# Side-chain swaps in a minibinder against a STAS domain

The target is a STAS domain-containing protein from Hamadaea.

Target sequence: MLTVEISGDAAVTRVALAGELDLDSKALLAQAVLEAPAKVVELDLAALTYCDSAGIGALVTAQREARDDGRALYLVNVGGMVQTILQVSGVLTELTRRA

Starting binder sequence: SNSDEARIIASVLAGLLIEFGDDERIKKIVKRLKDNPEILKFLLRGVRRRAKESGDEKTERVYRELIKVARDNGFSDIVDEVLAE

A model of the two together, with the target as the first chain:
């Protein structure tokens, strides 16, 4: 199960993810990013406990689509098992790059 | 390293390699695991299990390449342990 909380201001939208990002939940991430109003979107992973190959794909897609739309999207507060997964899969550096 | 956490990480990586694995990604993942031999061991077991269950050629090729790359990167003792099971 994934829960998504949207906050922030006119300059930065914060999208906080809690729980598990996988095939079943990735649509919630896509919807939250679509609804985010700011030109900068921070995905806050402090409460994310699991991310599989579908979740990795969703994060990469969200960042690419934001960039194509003239927006910056990056991860903040990556830690624990999710950090190891993203690091070993080779996507952590690019996903945490602030534009 | 927590063994339960290592098993979960390895399961995710096995799925990634089977779905998206080419030879270059396999090489990079093994190199990134050089300080995480427990994760590599569970990864080998996980890919082996999926190859045995599916019987599909793509998964078997991923397993063979993973073995080769692991040996090439100094993990021959781990490979030998897994193959002896």
């Amino acid at each position: 199960m994934l829960t998504v909380e949207i906050s922030g201001d006119a300059a930065v939208t914060r999208v906080a993810l809690a729980g598990e990002l996988d095939l079943d939940s990735k649509a919630l991430l896509a919807q939250a990013v679509l609804e985010a109003p700011a030109k900068v979107v921070e995905l806050d992973l402090a409460a994310l406990t699991y991310c599989d190959s579908a979740g990795i794909g969703a994060l990469v897609t969200a960042q690419r689509e934001a960039r194509d739309d003239g927006r910056a999207l990056y991860l903040v507060n990556v830690g624990g098992m999710v950090q190891t997964i993203l690091q070993v899969s080779g996507v952590l550096t690019e996903l945490t790059r602030r534009a | 390293s927590n063994s339960d956490e290592a098993r979960i990480i390895a399961s995710v990586l096995a799925g990634l390699l089977i779905e998206f694995g080419d030879d270059e990604r396999i090489k990079k993942i093994v190199k990134r695991l050089k300080d995480n031999p427990e994760i590599l061991k569970f990864l080998l077991r996980g890919v082996r299990r999926r190859a045995k269950e599916s019987g599909d050629e793509k998964t078997e090729r991923v397993y063979r390449e993973l073995i080769k790359v692991a040996r090439d990167n100094g993990f021959s003792d781990i490979v030998d342990e897994v193959l002896a099971e």

All structures and outcomes here are computed predictions, and none has been checked by experiment.

## 1. What happens when the binder's Glu19 is swapped to Asn?

Prediction: The mutant underperforms in silico. In the starting design, Glu19 on helix 1 hydrogen-bonds to the target's Ser53, whereas Asn19 keeps no lasting contact, probably because it is too short to reach. The starting design remains the template, the best design so far and the base for the next mutant.

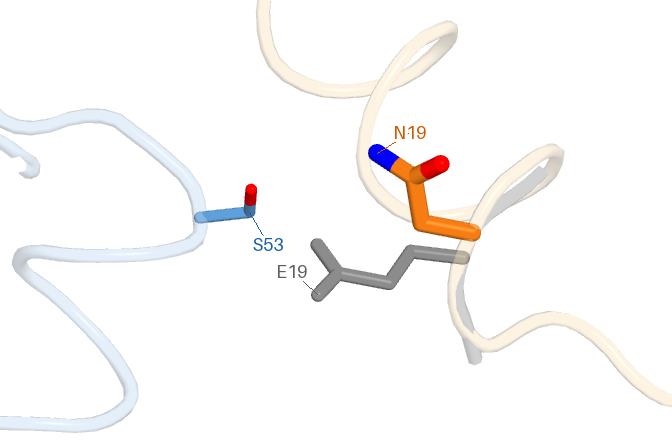
Glu19 to Asn beside the target's Ser53, with the old side chain in gray, the new one in orange and the target in blue. Throughout, dashed lines are the polar contacts of just the one model drawn; only those that persist from model to model count as bonds in the text.

## 2. How does the binder fare with Glu5 to Phe, Ile8 to Leu, Ile29 to Lys and Arg32 to Asp?

Prediction: This is a large predicted loss, and the template stays. On the template's helix 1, Glu5 rests against the target's Met81, and Ile8 against Tyr50 and Met81. On helix 2, Ile29 and Arg32 meet the target's Val88, with Arg32 also hydrogen-bonding to its backbone.

The mutant cannot be placed reliably on the target. Asp cannot donate that hydrogen bond and Lys brings charge to a nonpolar contact, so both are suspects, but no swap is isolated.

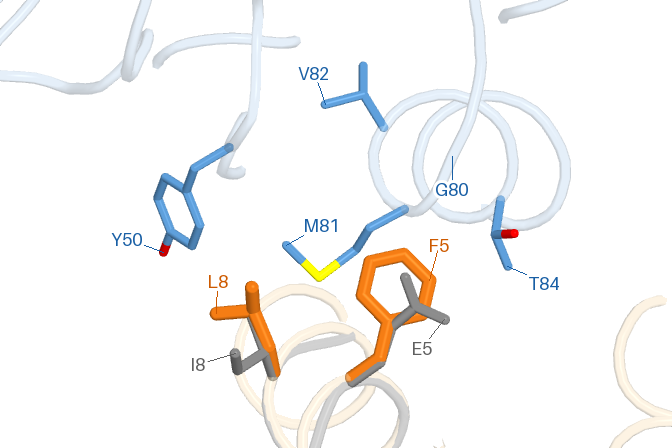
Ile8 to Leu and Glu5 to Phe, overlaid on the template's pose near the target's Tyr50, Met81 and Thr84.

## 3. What follows from Glu5 to Gln, Val12 to Ile, Leu33 to Asp and Ile39 to Ser?

Prediction: The combination is computed to be strongly unfavorable and is dropped. In the template, Glu5 contacts the target's Met81, and Val12 nestles among its Tyr50, Asp52 and Ile85. The binder's Leu33 on helix 2 leans on the target's Val88, while Ile39 on helix 3 grazes its Thr84.

No dependable binding arrangement emerges for the mutant. A carboxylate beside the nonpolar Val88 is one plausible cause, and crowding at binder position 12 is another.

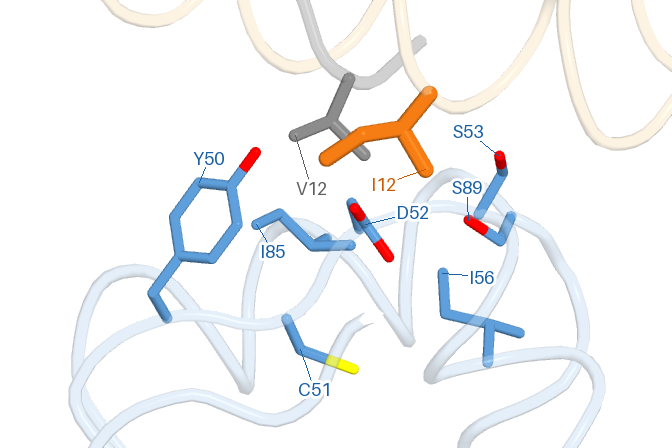
Val12 to Ile, with target residues including Tyr50, Asp52 and Ile85.

## 4. What do Glu5 to Ser, Leu13 to Lys, Glu19 to Gln and Leu33 to Tyr do together?

Prediction: The mutant is predicted to bind far worse, so the template is kept. Before the swaps, the binder's Leu13 on helix 1 and Leu33 both press against the target's Val88, while Glu5 meets its Met81 and Glu19 bonds to its Ser53.

Afterwards the binder's position is too uncertain to assign contacts. A charged Lys and a bulky Tyr may spoil the hydrophobic fit around Val88, though the effects of the four swaps cannot be separated.

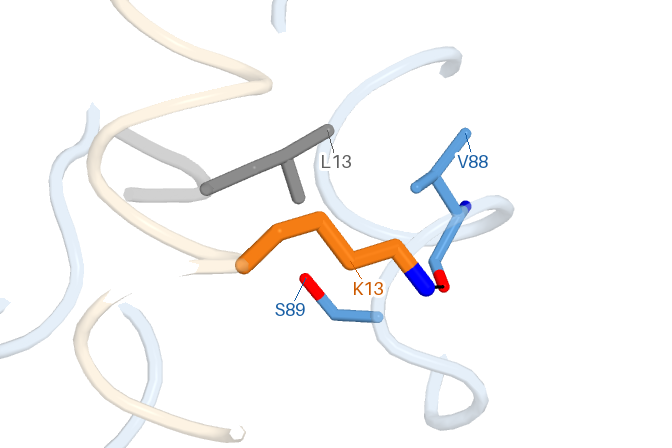
Leu13 to Lys near the target's Val88 and Ser89.

## 5. What is the effect of Val12 to Met alone?

Prediction: The predicted effect is strongly negative, and Val12 stays. This binder residue sits against the target's loop residues Tyr50 and Asp52 and its helical Ile85. With Met in its place, the model finds no convincing complex. Both side chains are hydrophobic, so the likely problem is shape: a space that suits compact Val may have no room for a longer chain.

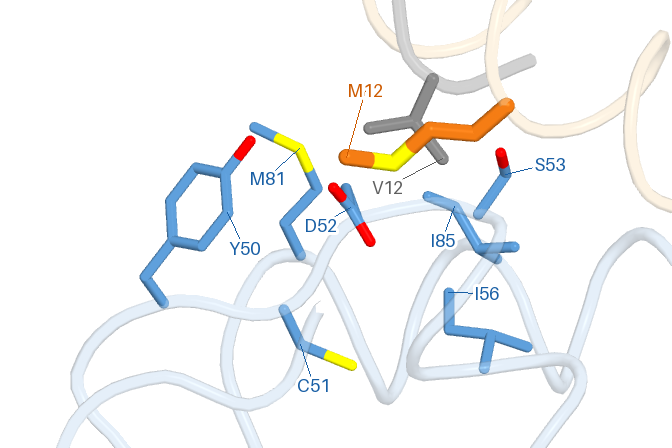
Val12 to Met, with target residues including Tyr50, Asp52, Ile56 and Ile85.

## 6. How does Leu16 to Tyr compare with the template?

Prediction: The mutant outperforms it in silico and becomes the new template. Leu16 on helix 1 contacts the target's Ser53 and Ser89. Tyr16 keeps both and also reaches the target's Ile56, while the binder's Ile29 picks up a contact with Ser89. The broad aromatic ring probably covers this part of the target more fully than Leu can.

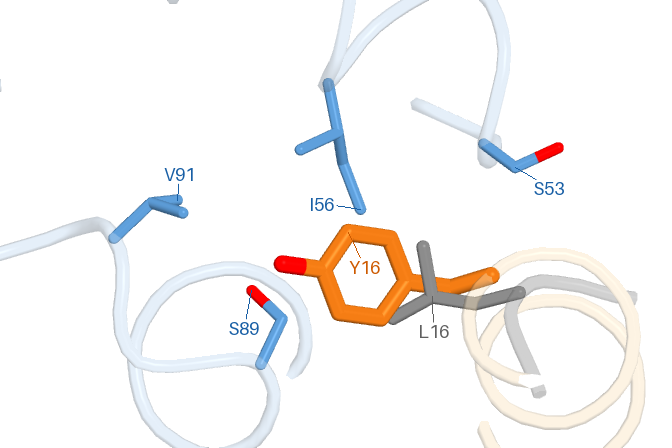
Leu16 to Tyr among the target's Ser53, Ile56, Ser89 and Val91.

## 7. What does Lys41 to Leu do?

Prediction: The computed outcome is about the same, and the Tyr16 template stands. Neither Lys nor Leu at this helix 3 position holds a contact with the target, so the added hydrophobic surface presumably has nothing there to cover.

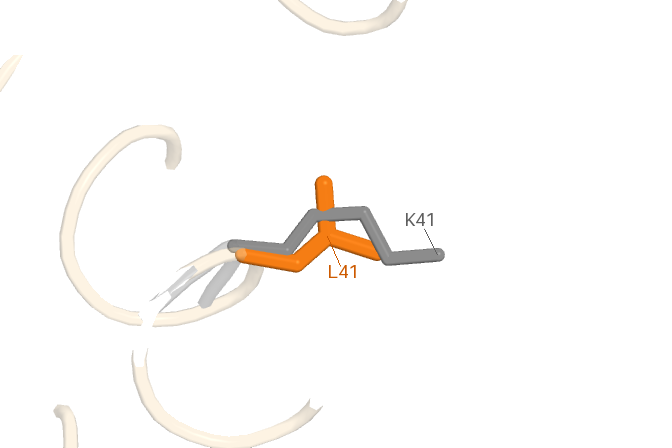
Lys41 to Leu, with no target residue near enough to draw.

## 8. How do Glu5 to Gln, Leu13 to Ala, Tyr16 to His and Phe20 to Leu fare?

Prediction: These helix 1 swaps give a large predicted loss and are not kept. Gln5 still meets the target's Met81, but the small Ala13 only brushes its Val88. His16 touches the target's Ser89 and hydrogen-bonds to its backbone, yet gives up Ser53 and Ile56. Leu20 lacks the faint contact that Phe20 has with Ser53.

Elsewhere, the binder's Ile9 loses the target's Ile85, Ile29 loses Ser89, and Arg32 loses its bond to the Val88 backbone. Together, the smaller side chains appear to loosen the interface by more than the new hydrogen bond repays.

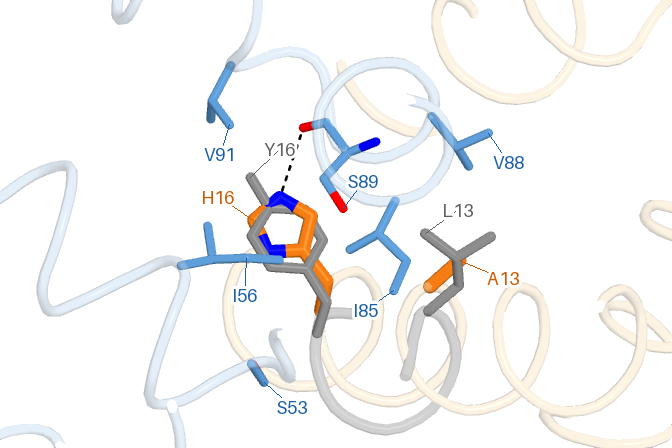
Tyr16 to His and Leu13 to Ala, with target residues including Ser53, Ile56, Val88 and Ser89.

## 9. What comes of Arg48 to Lys?

Prediction: The predicted effect is neutral, leaving the template as it is. The swap preserves a positive charge on helix 3, and neither side chain engages the target consistently.

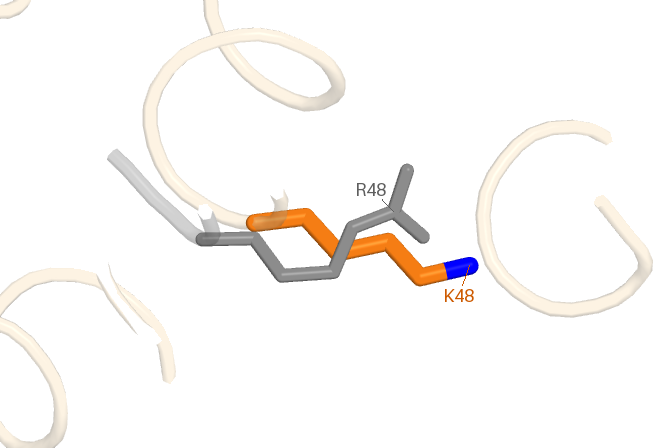
Arg48 to Lys, with no target residue within drawing range.

## 10. How does the binder respond to Gly15 to Ser?

Prediction: Modelled binding is essentially unchanged, and Gly15 stays. Both residues at this helix 1 position only skim the target's Ser53. A small side chain seems to fit here, but its hydroxyl gains no hydrogen bond to the target.

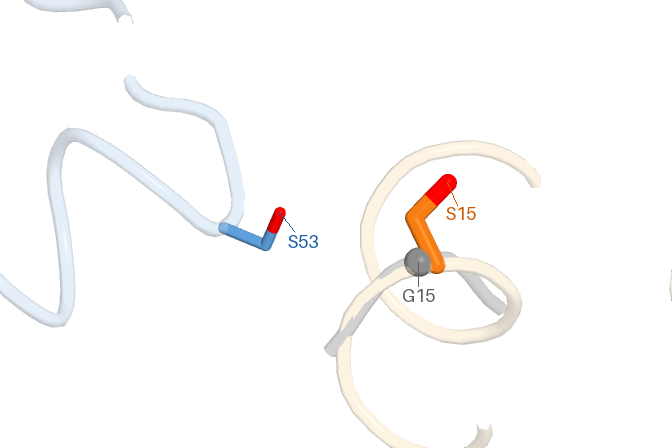
Gly15 to Ser next to the target's Ser53.

## 11. What happens with Ile29 to Val?

Prediction: The mutant roughly ties with the template in silico and is not adopted. Ile29 contacts the target's Val88 and Ser89, while the shorter Val keeps only Val88. Meanwhile, the binder's Tyr16 gains a hydrogen bond to the Ser89 backbone. These changes may offset each other, or both may simply be minor.

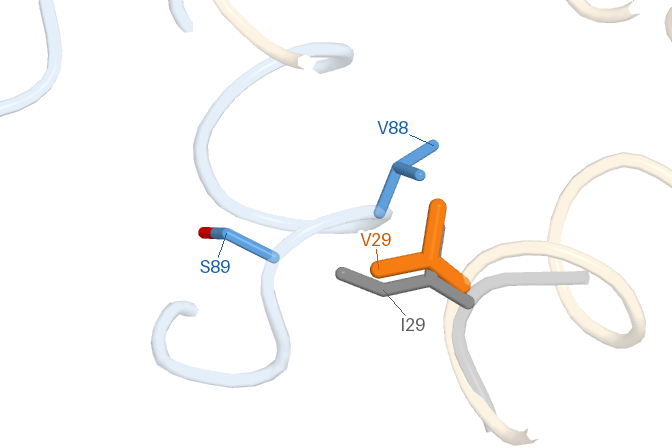
Ile29 to Val beside the target's Val88 and Ser89.

## 12. What is the outcome of Asp72 to Glu?

Prediction: The swap is computed to be neutral, so the template is retained. It lengthens an acidic side chain on helix 4, and neither version makes a sustained contact with the target.

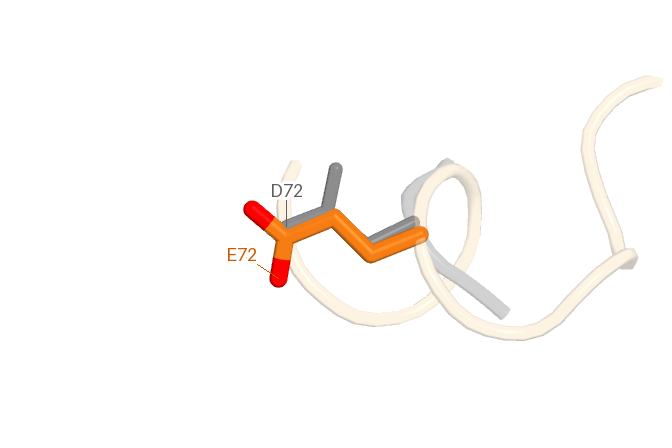
Asp72 to Glu, with no target residue close enough to show.

## 13. What results from Glu5 to Asp, Ile8 to Leu, Tyr16 to His and Phe20 to Leu?

Prediction: The mutant underperforms by a wide margin in silico and is set aside. The shorter Asp5 hardly reaches the target's Met81, although Leu8 preserves the contacts with Tyr50 and Met81. His16 lies against the target's Ser53 and Ile56 and hydrogen-bonds to Ser53, but both it and the binder's Ile29 lose Ser89. Leu20 gives up the light touch on Ser53.

In both His16 mutants, the smaller, more polar ring covers only part of the surface that Tyr spans. That may contribute, but both also carry Phe20 to Leu and other swaps, so His cannot be singled out.

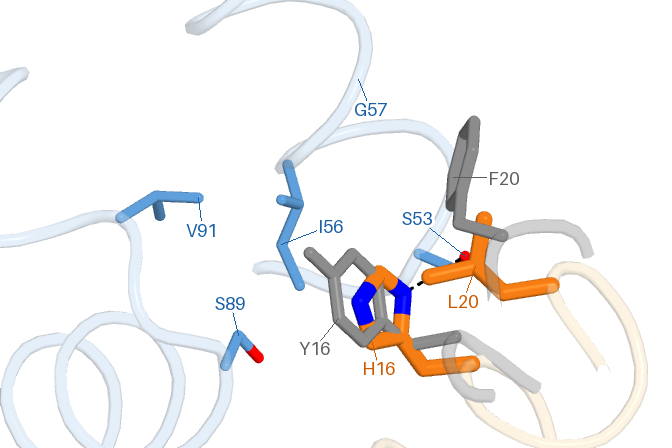
Tyr16 to His and Phe20 to Leu, with target residues including Ser53, Ile56 and Ser89.

## 14. Where does Glu19 to Ala leave the binder?

Prediction: There is no clear predicted gain or loss, and Glu19 stays. In the Tyr16 template, Glu19 makes only glancing contact with the target's Ser53, and Ala19 has no stable contact. This may explain the contrast with Glu19 to Asn: that swap removes a hydrogen bond from the starting design, whereas here there is little to lose.

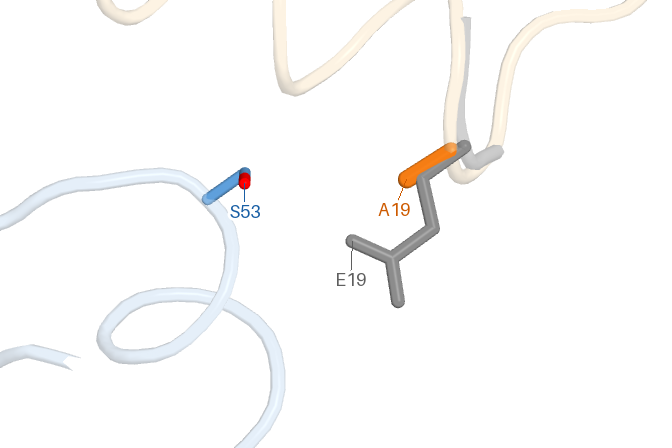
Glu19 to Ala near the target's Ser53.

## 15. How does Leu33 to Ile turn out?

Prediction: The mutant is predicted to bind worse, so Leu33 is kept. Both side chains rest on the target's Val88, and the contacts do not explain the difference. Ile branches closer to the backbone, which might suit helix 2 less well.

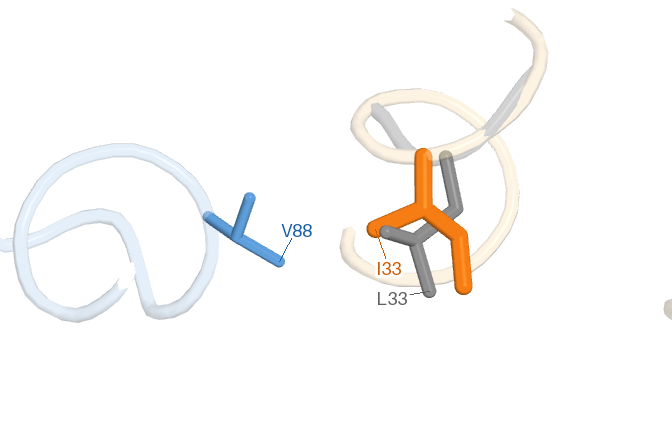
Leu33 to Ile beside the target's Val88.

## 16. What happens with Leu13 to Ile, Tyr16 to Phe, Ile29 to Val and Glu53 to Asp?

Prediction: The combination is computed to be favorable and becomes the template. Ile13 keeps the target's Val88 and adds Ser89, while Val29 keeps Val88 and lets go of Ser89. Phe16, lacking the hydroxyl of Tyr, retains the target's Ile56 and Ser89 but leaves Ser53. The binder's own residue 53, on helix 3, has no persistent target contact as either Glu or Asp.

A closer nonpolar fit around Val88 and Ser89 may be responsible. Ile29 to Val is neutral alone, and the other swaps are not isolated, so the gain belongs to the set.

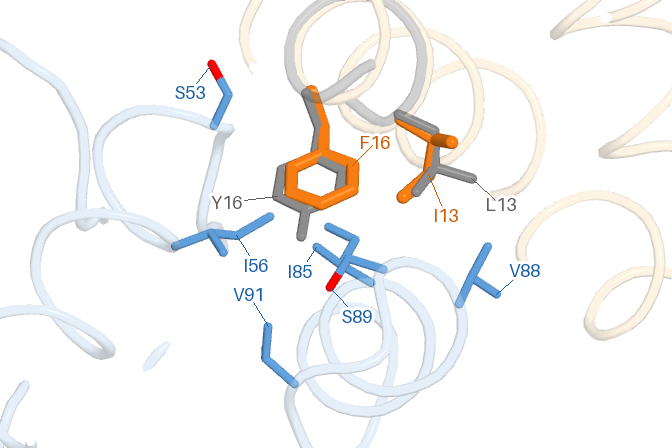
Tyr16 to Phe and Leu13 to Ile, with target residues including Ser53, Ile56, Val88 and Ser89.

## What does this target want from a binder?

The best design overall is mutant 16, which is predicted to bind better than the start and differs from it by Leu13 to Ile, Leu16 to Phe, Ile29 to Val and Glu53 to Asp.

Final binder sequence: SNSDEARIIASVIAGFLIEFGDDERIKKVVKRLKDNPEILKFLLRGVRRRAKDSGDEKTERVYRELIKVARDNGFSDIVDEVLAE

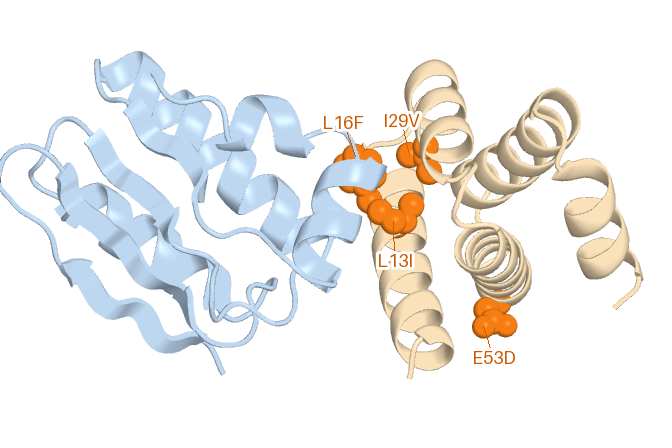
The whole final complex, with the target in pale blue, the binder in pale orange and side chains that differ from the start as orange spheres.

The predictions favor a largely hydrophobic face built from binder helices 1 and 2. In the confidently modelled final interface, the binder's Glu5, Ile8 and Ile9 gather around the target's Met81, with Ile8 extending to Tyr50 and Ile9 to Thr84 and Ile85. Binder position 12 favors compact Val over Met. Position 16 favors an aromatic ring, Tyr or Phe, that spans the target's Ile56 and Ser89.

Around the target's Val88, the favored binder residues are aliphatic: Leu or Ile at 13, Ile or Val at 29, and Leu at 33. Polar contacts complete the site. The binder's Arg32 hydrogen-bonds to the Val88 backbone and lies against the target's Gly90. Its Phe20 rests on the target's Ser53, to which Glu19 hydrogen-bonds, although Glu19 is dispensable in the Tyr16 template.

The predictions argue against Met at 12, Ile at 33 and, in the starting design, Asn at 19. Less certainly, because the evidence comes from combined swaps, they disfavor charged residues at 13, 29 or 33, Asp at 32, and Ala13, His16 or Leu20. The single swaps away from the interface, at binder positions 41, 48 and 72, offer no predicted gain.